The starting design is a 75-residue minibinder that sits with its third and fourth helices against strands and loops of the bacterial UPF0235 protein CO001_02975.

Target: MLIKVKVFPNSQKEEVVQSDENTFEIKVRERPVQGKANARARTLLAEYLKIPPENLWLKKGARQRNKIFEILAERIMREPH

Starting design: SLFEMVRYFVIEGAKKYGVSIKEAIKAFMNAVKNGEFASYFGLEDEEEMPYYSEEDVRDEAREFAMYIVARLINQ

In silico complex, binder last:
Amino acid sequence: MLIKVKVFPNSQKEEVVQSDENTFEIKVRERPVQGKANARARTLLAEYLKIPPENLWLKKGARQRNKIFEILAERIMREPH
Amino acid sequence: SLFEMVRYFVIEGAKKYGVSIKEAIKAFMNAVKNGEFASYFGLEDEEEMPYYSEEDVRDEAREFAMYIVARLINQ
Repeated sequence: MLIKVKVFPNSQKEEVVQSDENTFEIKVRERPVQGKANARARTLLAEYLKIPPENLWLKKGARQRNKIFEILAERIMREPH
Repeated sequence: SLFEMVRYFVIEGAKKYGVSIKEAIKAFMNAVKNGEFASYFGLEDEEEMPYYSEEDVRDEAREFAMYIVARLINQ
């Protein structure tokens, strides 16, 4: 399942807005460096969707505002325990 | 290079999760051929960020490699 996201870095507040069935706009406080904005956007999106963050994978646009995430199955990788 | 970094992490991920190294490398090479590699790292011109450290690039390479391995596992 693919999810389109536009990330707005350097925002004053955090916000997740669903603009269509699988399309989101996400405001993060983090600067768009060191992967910080991407990591925060993924966490906020996973929280909004009520899924484990480890099931949400960036597929496209690591260095761009317009991104595509993919939800993979619940047990994507072996858990340590 | 970025390619070599990603390849390294694909091999390490395959070992960690008990996936065939040959299949994981094949999946990575397919991602290179089909444009997923270029798309992930934003080789388009839209919004490239100016402040990339070597650590940022390494983290991105690792994340892409883990995505390739995770996707292979879920096929």

Every structure and outcome here is a computed prediction, with no experiment to confirm it.

On binder helix 3, S39 and Y40 make backbone hydrogen bonds with target G61 and A62, while E36 forms a salt bridge with target K59. On helix 4, M66, Y67 and A70 gather around target W57. Each design below makes changes to the incumbent, the best binder so far.

## Design 1

What is the expected outcome of Y17D with Y40I?

Result: Probably much weaker binding, so the starting design stays.

Binder Y40 originally rests against target L58, K59 and A62, while Y17 only grazes target M77. The variant cannot be placed reliably, so blaming the lost ring at 40 is an inference.

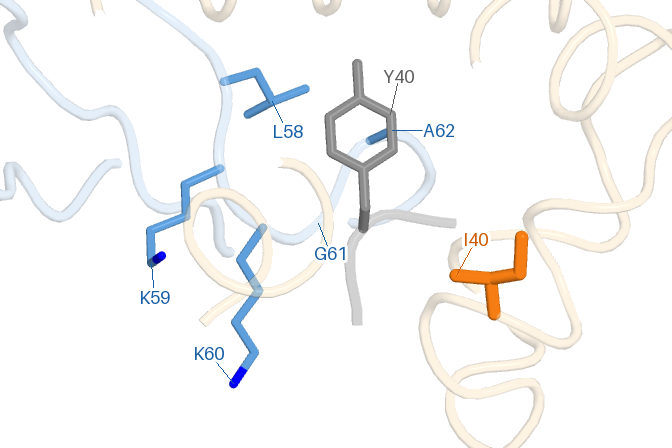
Y40I overlaid on the earlier pose near target L58 to A62, with the old side chain gray, the new orange and target residues blue. These views use one predicted model apiece and draw its polar contacts as dashes; the text follows the consensus of the predictions, so the two can differ.

## Design 2

True or false: Y40F with Y52E would outperform the incumbent?

Result: False; they are predicted to tie, and the incumbent stays.

Binder F40 keeps tyrosine's contacts, suggesting that the hydroxyl is dispensable. Loop position 52 trades target R63 for Q34.

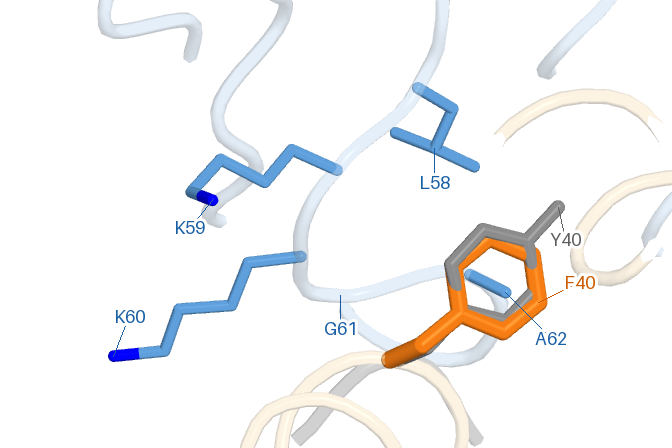
Y40F beside target L58 to A62.

## Design 3

Would G13A with A70F bind less well than the incumbent?

Result: Yes, less well in the prediction.

Binder position 13 makes no lasting contact either way. F70 keeps target W57 and adds I76, so the contacts alone do not explain the decline.

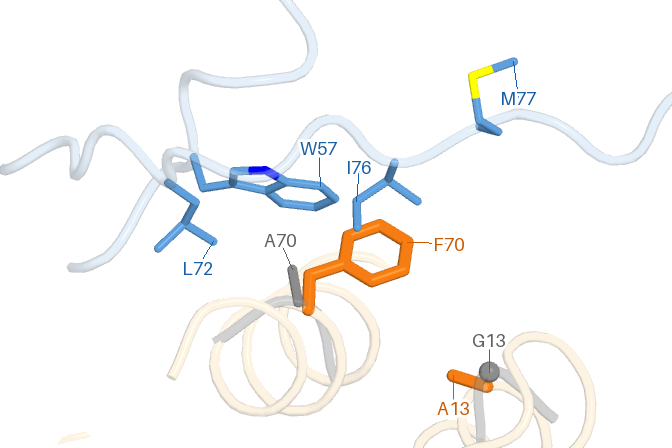
A70F and G13A with target W57, L72, I76 and M77.

## Design 4

Should we expect E44Q, E48K, M49K and R71Y together to keep, gain or lose binding?

Result: A large loss is expected.

Binder R71 no longer brings a like charge near target K59, yet no dependable pose emerges. Positions 48 and 49 previously skim target R63, which might repel two new lysines.

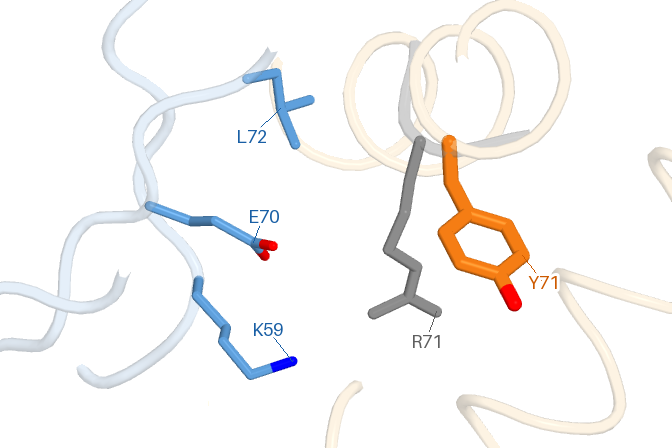
R71Y overlaid on the earlier pose near target K59, E70 and L72.

## Design 5

If the binder carries E48T and N74R, does binding get stronger?

Result: No, it is predicted to weaken.

Binder R74 keeps target L72 and adds E74. Position 48 still only brushes target R63, but loses a negative charge that may suit that arginine.

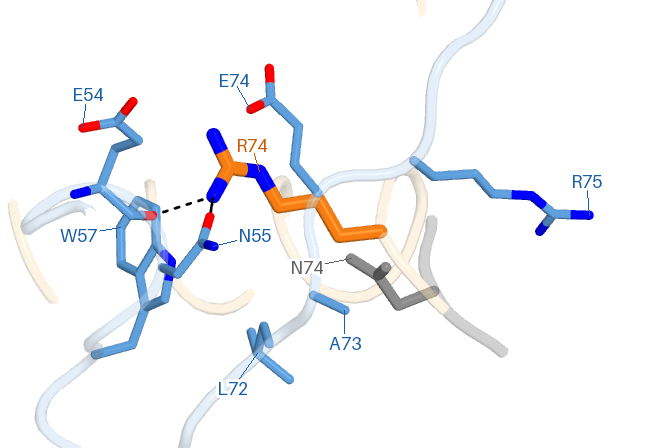
N74R near target W57, L72 and E74.

## Design 6

Is Y40W with A70F predicted to strengthen or weaken binding?

Result: Predicted to weaken it greatly.

No trustworthy pose remains. A70F already features in a milder setback, so tryptophan may add trouble by crowding target L58, K59 and A62.

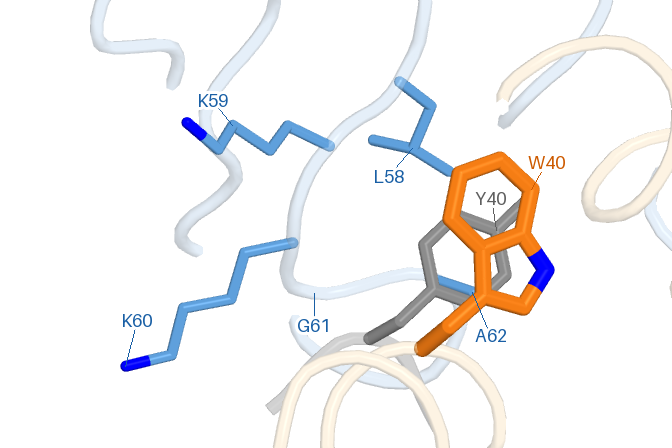
Y40W beside target L58 to A62.

## Design 7

What outcome do we expect from Y52E with D59Y?

Result: Improved binding is predicted, and this becomes the incumbent.

Binder position 52 moves from target R63 to V33. On helix 4, Y59 lies against target G35, where aspartate has no steady partner. Glycine leaves backbone exposed, plausibly suiting a flat ring, though neither change is tested alone.

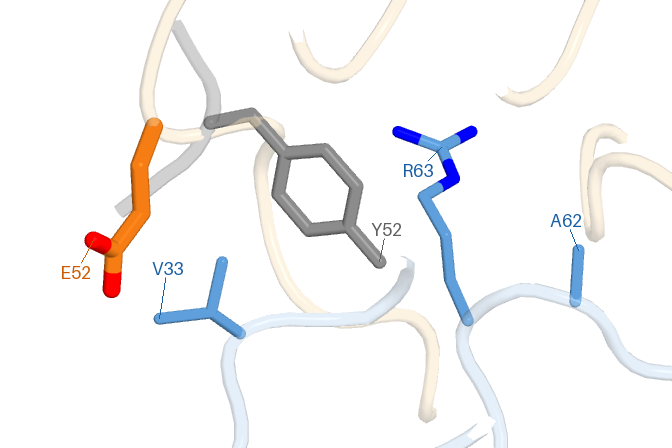
Y52E with target V33, A62 and R63.

## Design 8

True or false: E48D with P50G would beat the incumbent?

Result: False; computed binding is about equal, and neither change is kept.

The shorter D48 loses a salt bridge to target R63, and position 50 swaps a faint contact with target R63 for one with P32. Binder N74 also loses its hydrogen bond to target A73. Why these losses cost so little is unclear.

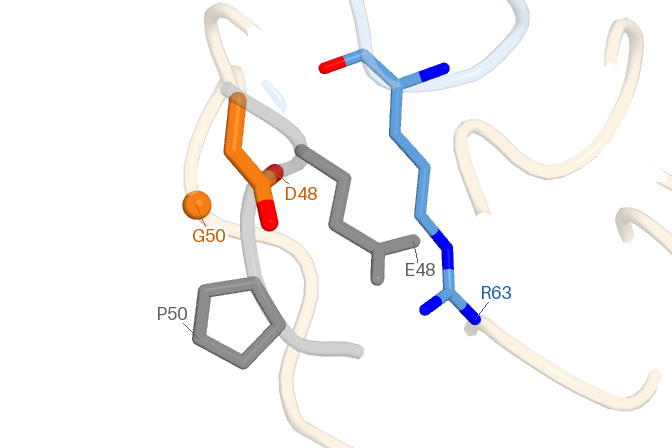
E48D and P50G beside target R63.

## Design 9

Would N34S, Y40F, E48D and E60D together bind less well than the incumbent?

Result: No, modelled binding improves, and all four carry forward.

Binder D48 now hydrogen bonds to the backbone of target R63 and R65, while binder E47 takes over the R63 salt bridge. F40 adds a backbone bond to target G61; S34 and D60 make little or no contact. E48D behaves differently here than beside P50G, so its effect seems to depend on context.

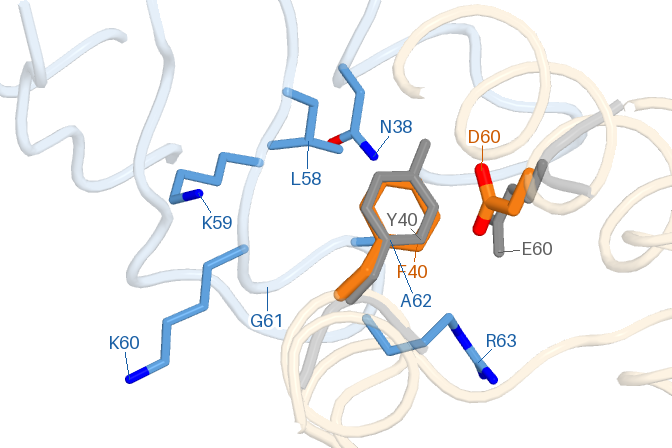
Y40F and E60D with target N38 and L58 to R63.

## Design 10

Is D56H with A70M likely to keep, gain or lose binding?

Result: It is predicted to lose ground.

H56 preserves aspartate's contacts with target V33 and Q34, and M70 adds target I76. However, binder Y59 leaves target Q34, and binder N74 loses its bond to target A73. Bulk at 70 may displace helix 4.

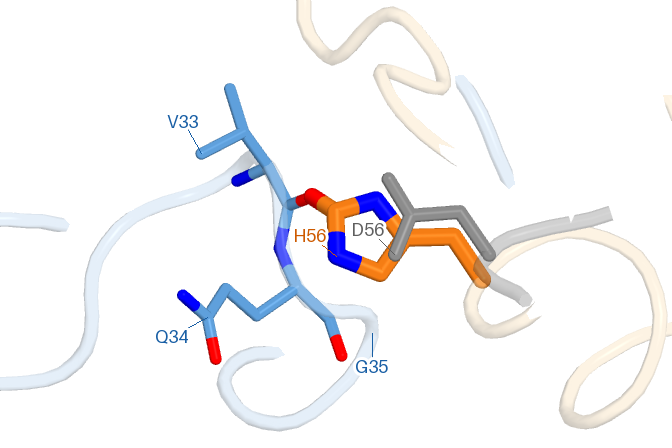
D56H beside target V33, Q34 and G35.

## Design 11

With S39T, E46D, E52D and Y59K, would binding strengthen?

Result: No, predicted binding falls sharply.

T39 and D46 keep their backbone bonds, but the shorter D52 loses a salt bridge to target R31. K59 gives up the ring's packing on target Q34 and G35, and binder D56 detaches too. New contacts elsewhere apparently cannot compensate.

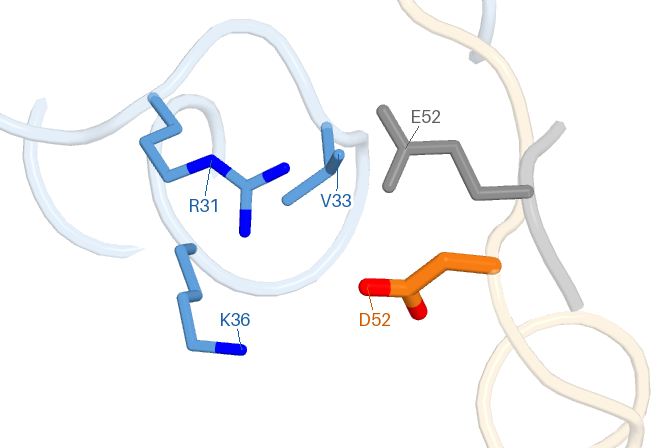
E52D with target R31, V33 and K36.

## Design 12

Does K16D with F40L strengthen or weaken predicted binding?

Result: It is predicted to weaken it severely.

Binder position 16 loses target P80. L40 touches target K60 instead of K59, and both backbone bonds to target G61 disappear. A ring at 40 may help align the backbones, although K16D could share the blame.

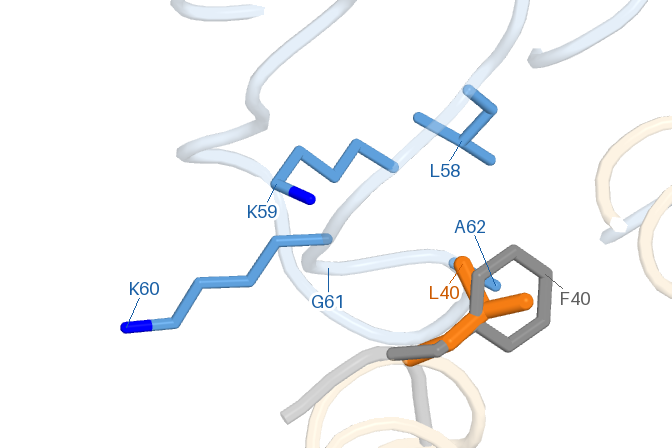
F40L beside target L58 to A62.

## Design 13

What should we expect from Y17N with D45E?

Result: Better predicted binding, giving a new incumbent.

Binder Y17 leans on target I76, whereas N17 contacts target M77 and hydrogen bonds to its backbone, a natural role for an amide. Position 45 stays marginal. Binder M49 also gains target P9 and K67, so the benefit may be partly indirect.

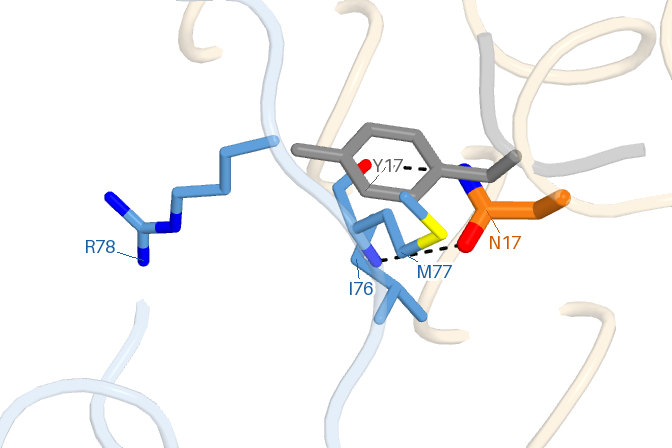
Y17N with target I76, M77 and R78.

## Design 14

True or false: K16N with D60E would outperform the incumbent?

Result: False; it is predicted to fall far short.

Position 16 shifts from target M77 to R78 and E79. E60 gains a salt bridge to target R63, but binder F41, E46 and E47 lose contacts with target R63 and Q64. The longer acid may compete with the binder's own loop for that arginine.

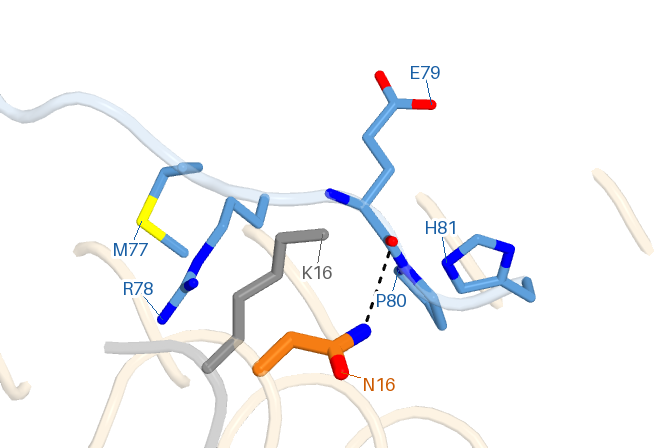
K16N beside target M77 to H81.

## Design 15

Would N17F with Y67V bind less well than the incumbent?

Result: Yes, far less well as modelled.

F17 cannot make asparagine's hydrogen bond to target M77. V67 still touches target W57 but loses tyrosine's hydrogen bonds to target K59 and E70, and binder E36 loses its salt bridge. Either change could be responsible.

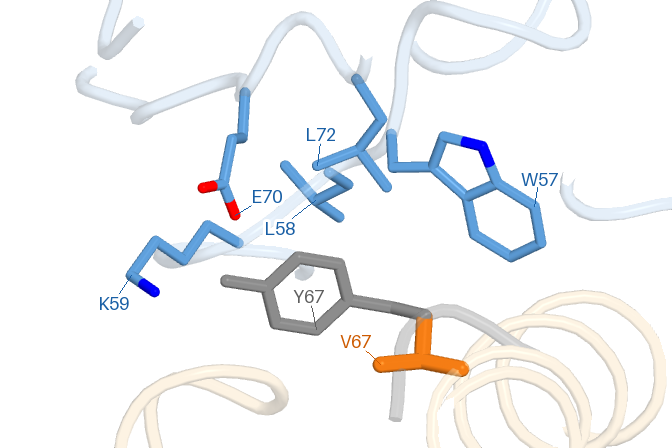
Y67V with target W57, K59, E70 and L72.

## Design 16

Is E46Y with M49W expected to keep, gain or lose binding?

Result: A gain is expected, and both changes are kept.

Y46 retains the backbone bond to target Q64. W49 keeps methionine's contacts, including target V7, P9 and P32, and adds A37, suggesting that the larger ring fills this site better. Binder D48 also gains a salt bridge with target R65.

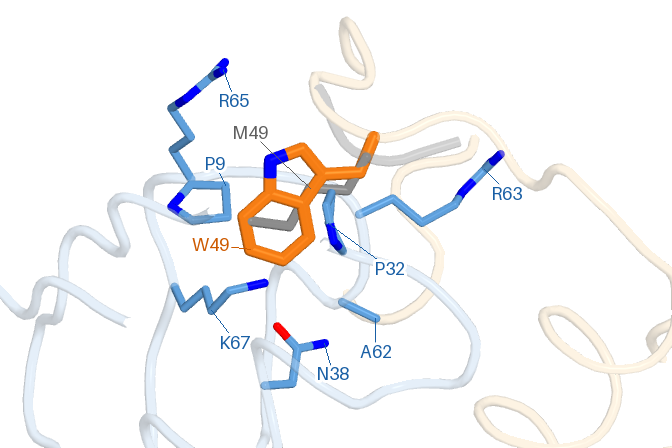
M49W among target P9, P32, R63, R65 and K67.

## Design 17

If the binder carries K16R, E45H, Y67D and N74V, does binding get stronger?

Result: No, it is predicted to become much weaker.

The variant has no reliable placement. In the incumbent, E45 and N74 hydrogen bond to target Q64 and E74, while K16 hardly engages. Y67D removes a ring from target W57 and may put an acid near target E70, a plausible but unisolated cause.

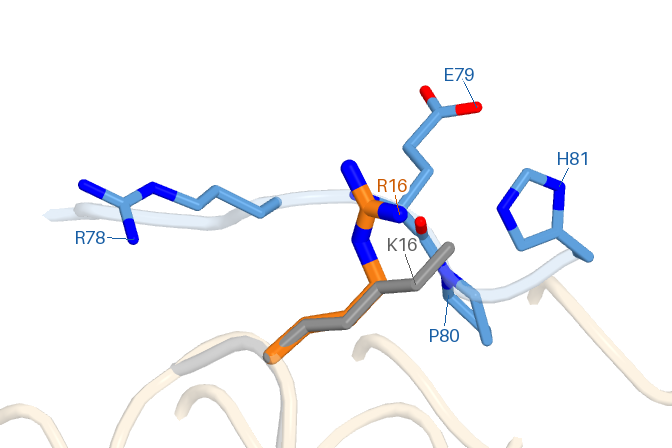
K16R overlaid on the earlier pose near target R78 to H81.

## What the target wants

Design 16 is the best overall, with a confidently modelled interface and far better predicted binding than the start. It carries Y17N, N34S, Y40F, D45E, E46Y, E48D, M49W, Y52E, D59Y and E60D.

Final design: SLFEMVRYFVIEGAKKNGVSIKEAIKAFMNAVKSGEFASFFGLEEYEDWPYESEEDVRYDAREFAMYIVARLINQ

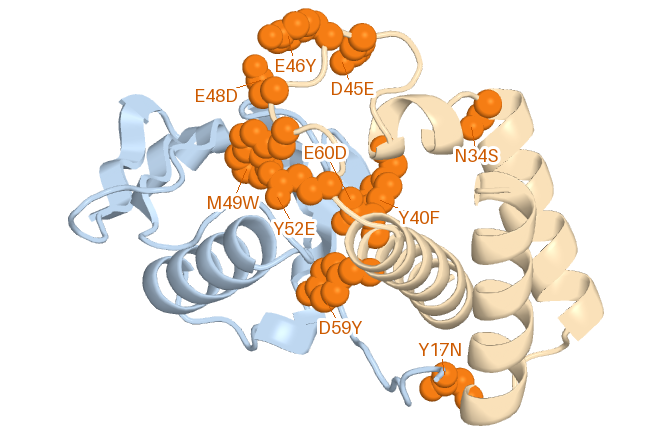
The final complex, with the target pale blue, the binder pale orange and side chains that differ from the start as orange spheres.

Along target W57 to A62, the predictions favor phenylalanine or tyrosine at binder position 40, tyrosine at 67 for both packing and hydrogen bonding, and a small alanine at 70. Binder E36 and S39 supply a salt bridge and backbone pairing.

Around target R63 and R65, they favor an acidic binder loop, with E47 and D48 pairing with the arginines and W49 reaching a nonpolar patch. Along target R31 to G35, they favor a long acid at binder position 52, the hydrogen-bonding D56 and a ring at 59. Near the target's tail, they favor binder K16 and N17.

They disfavor aliphatic residues or tryptophan at binder position 40, bulk at 70, lysines at 48, 49 or 59, and replacing Y67. Because every design combines changes, each preference remains an inference.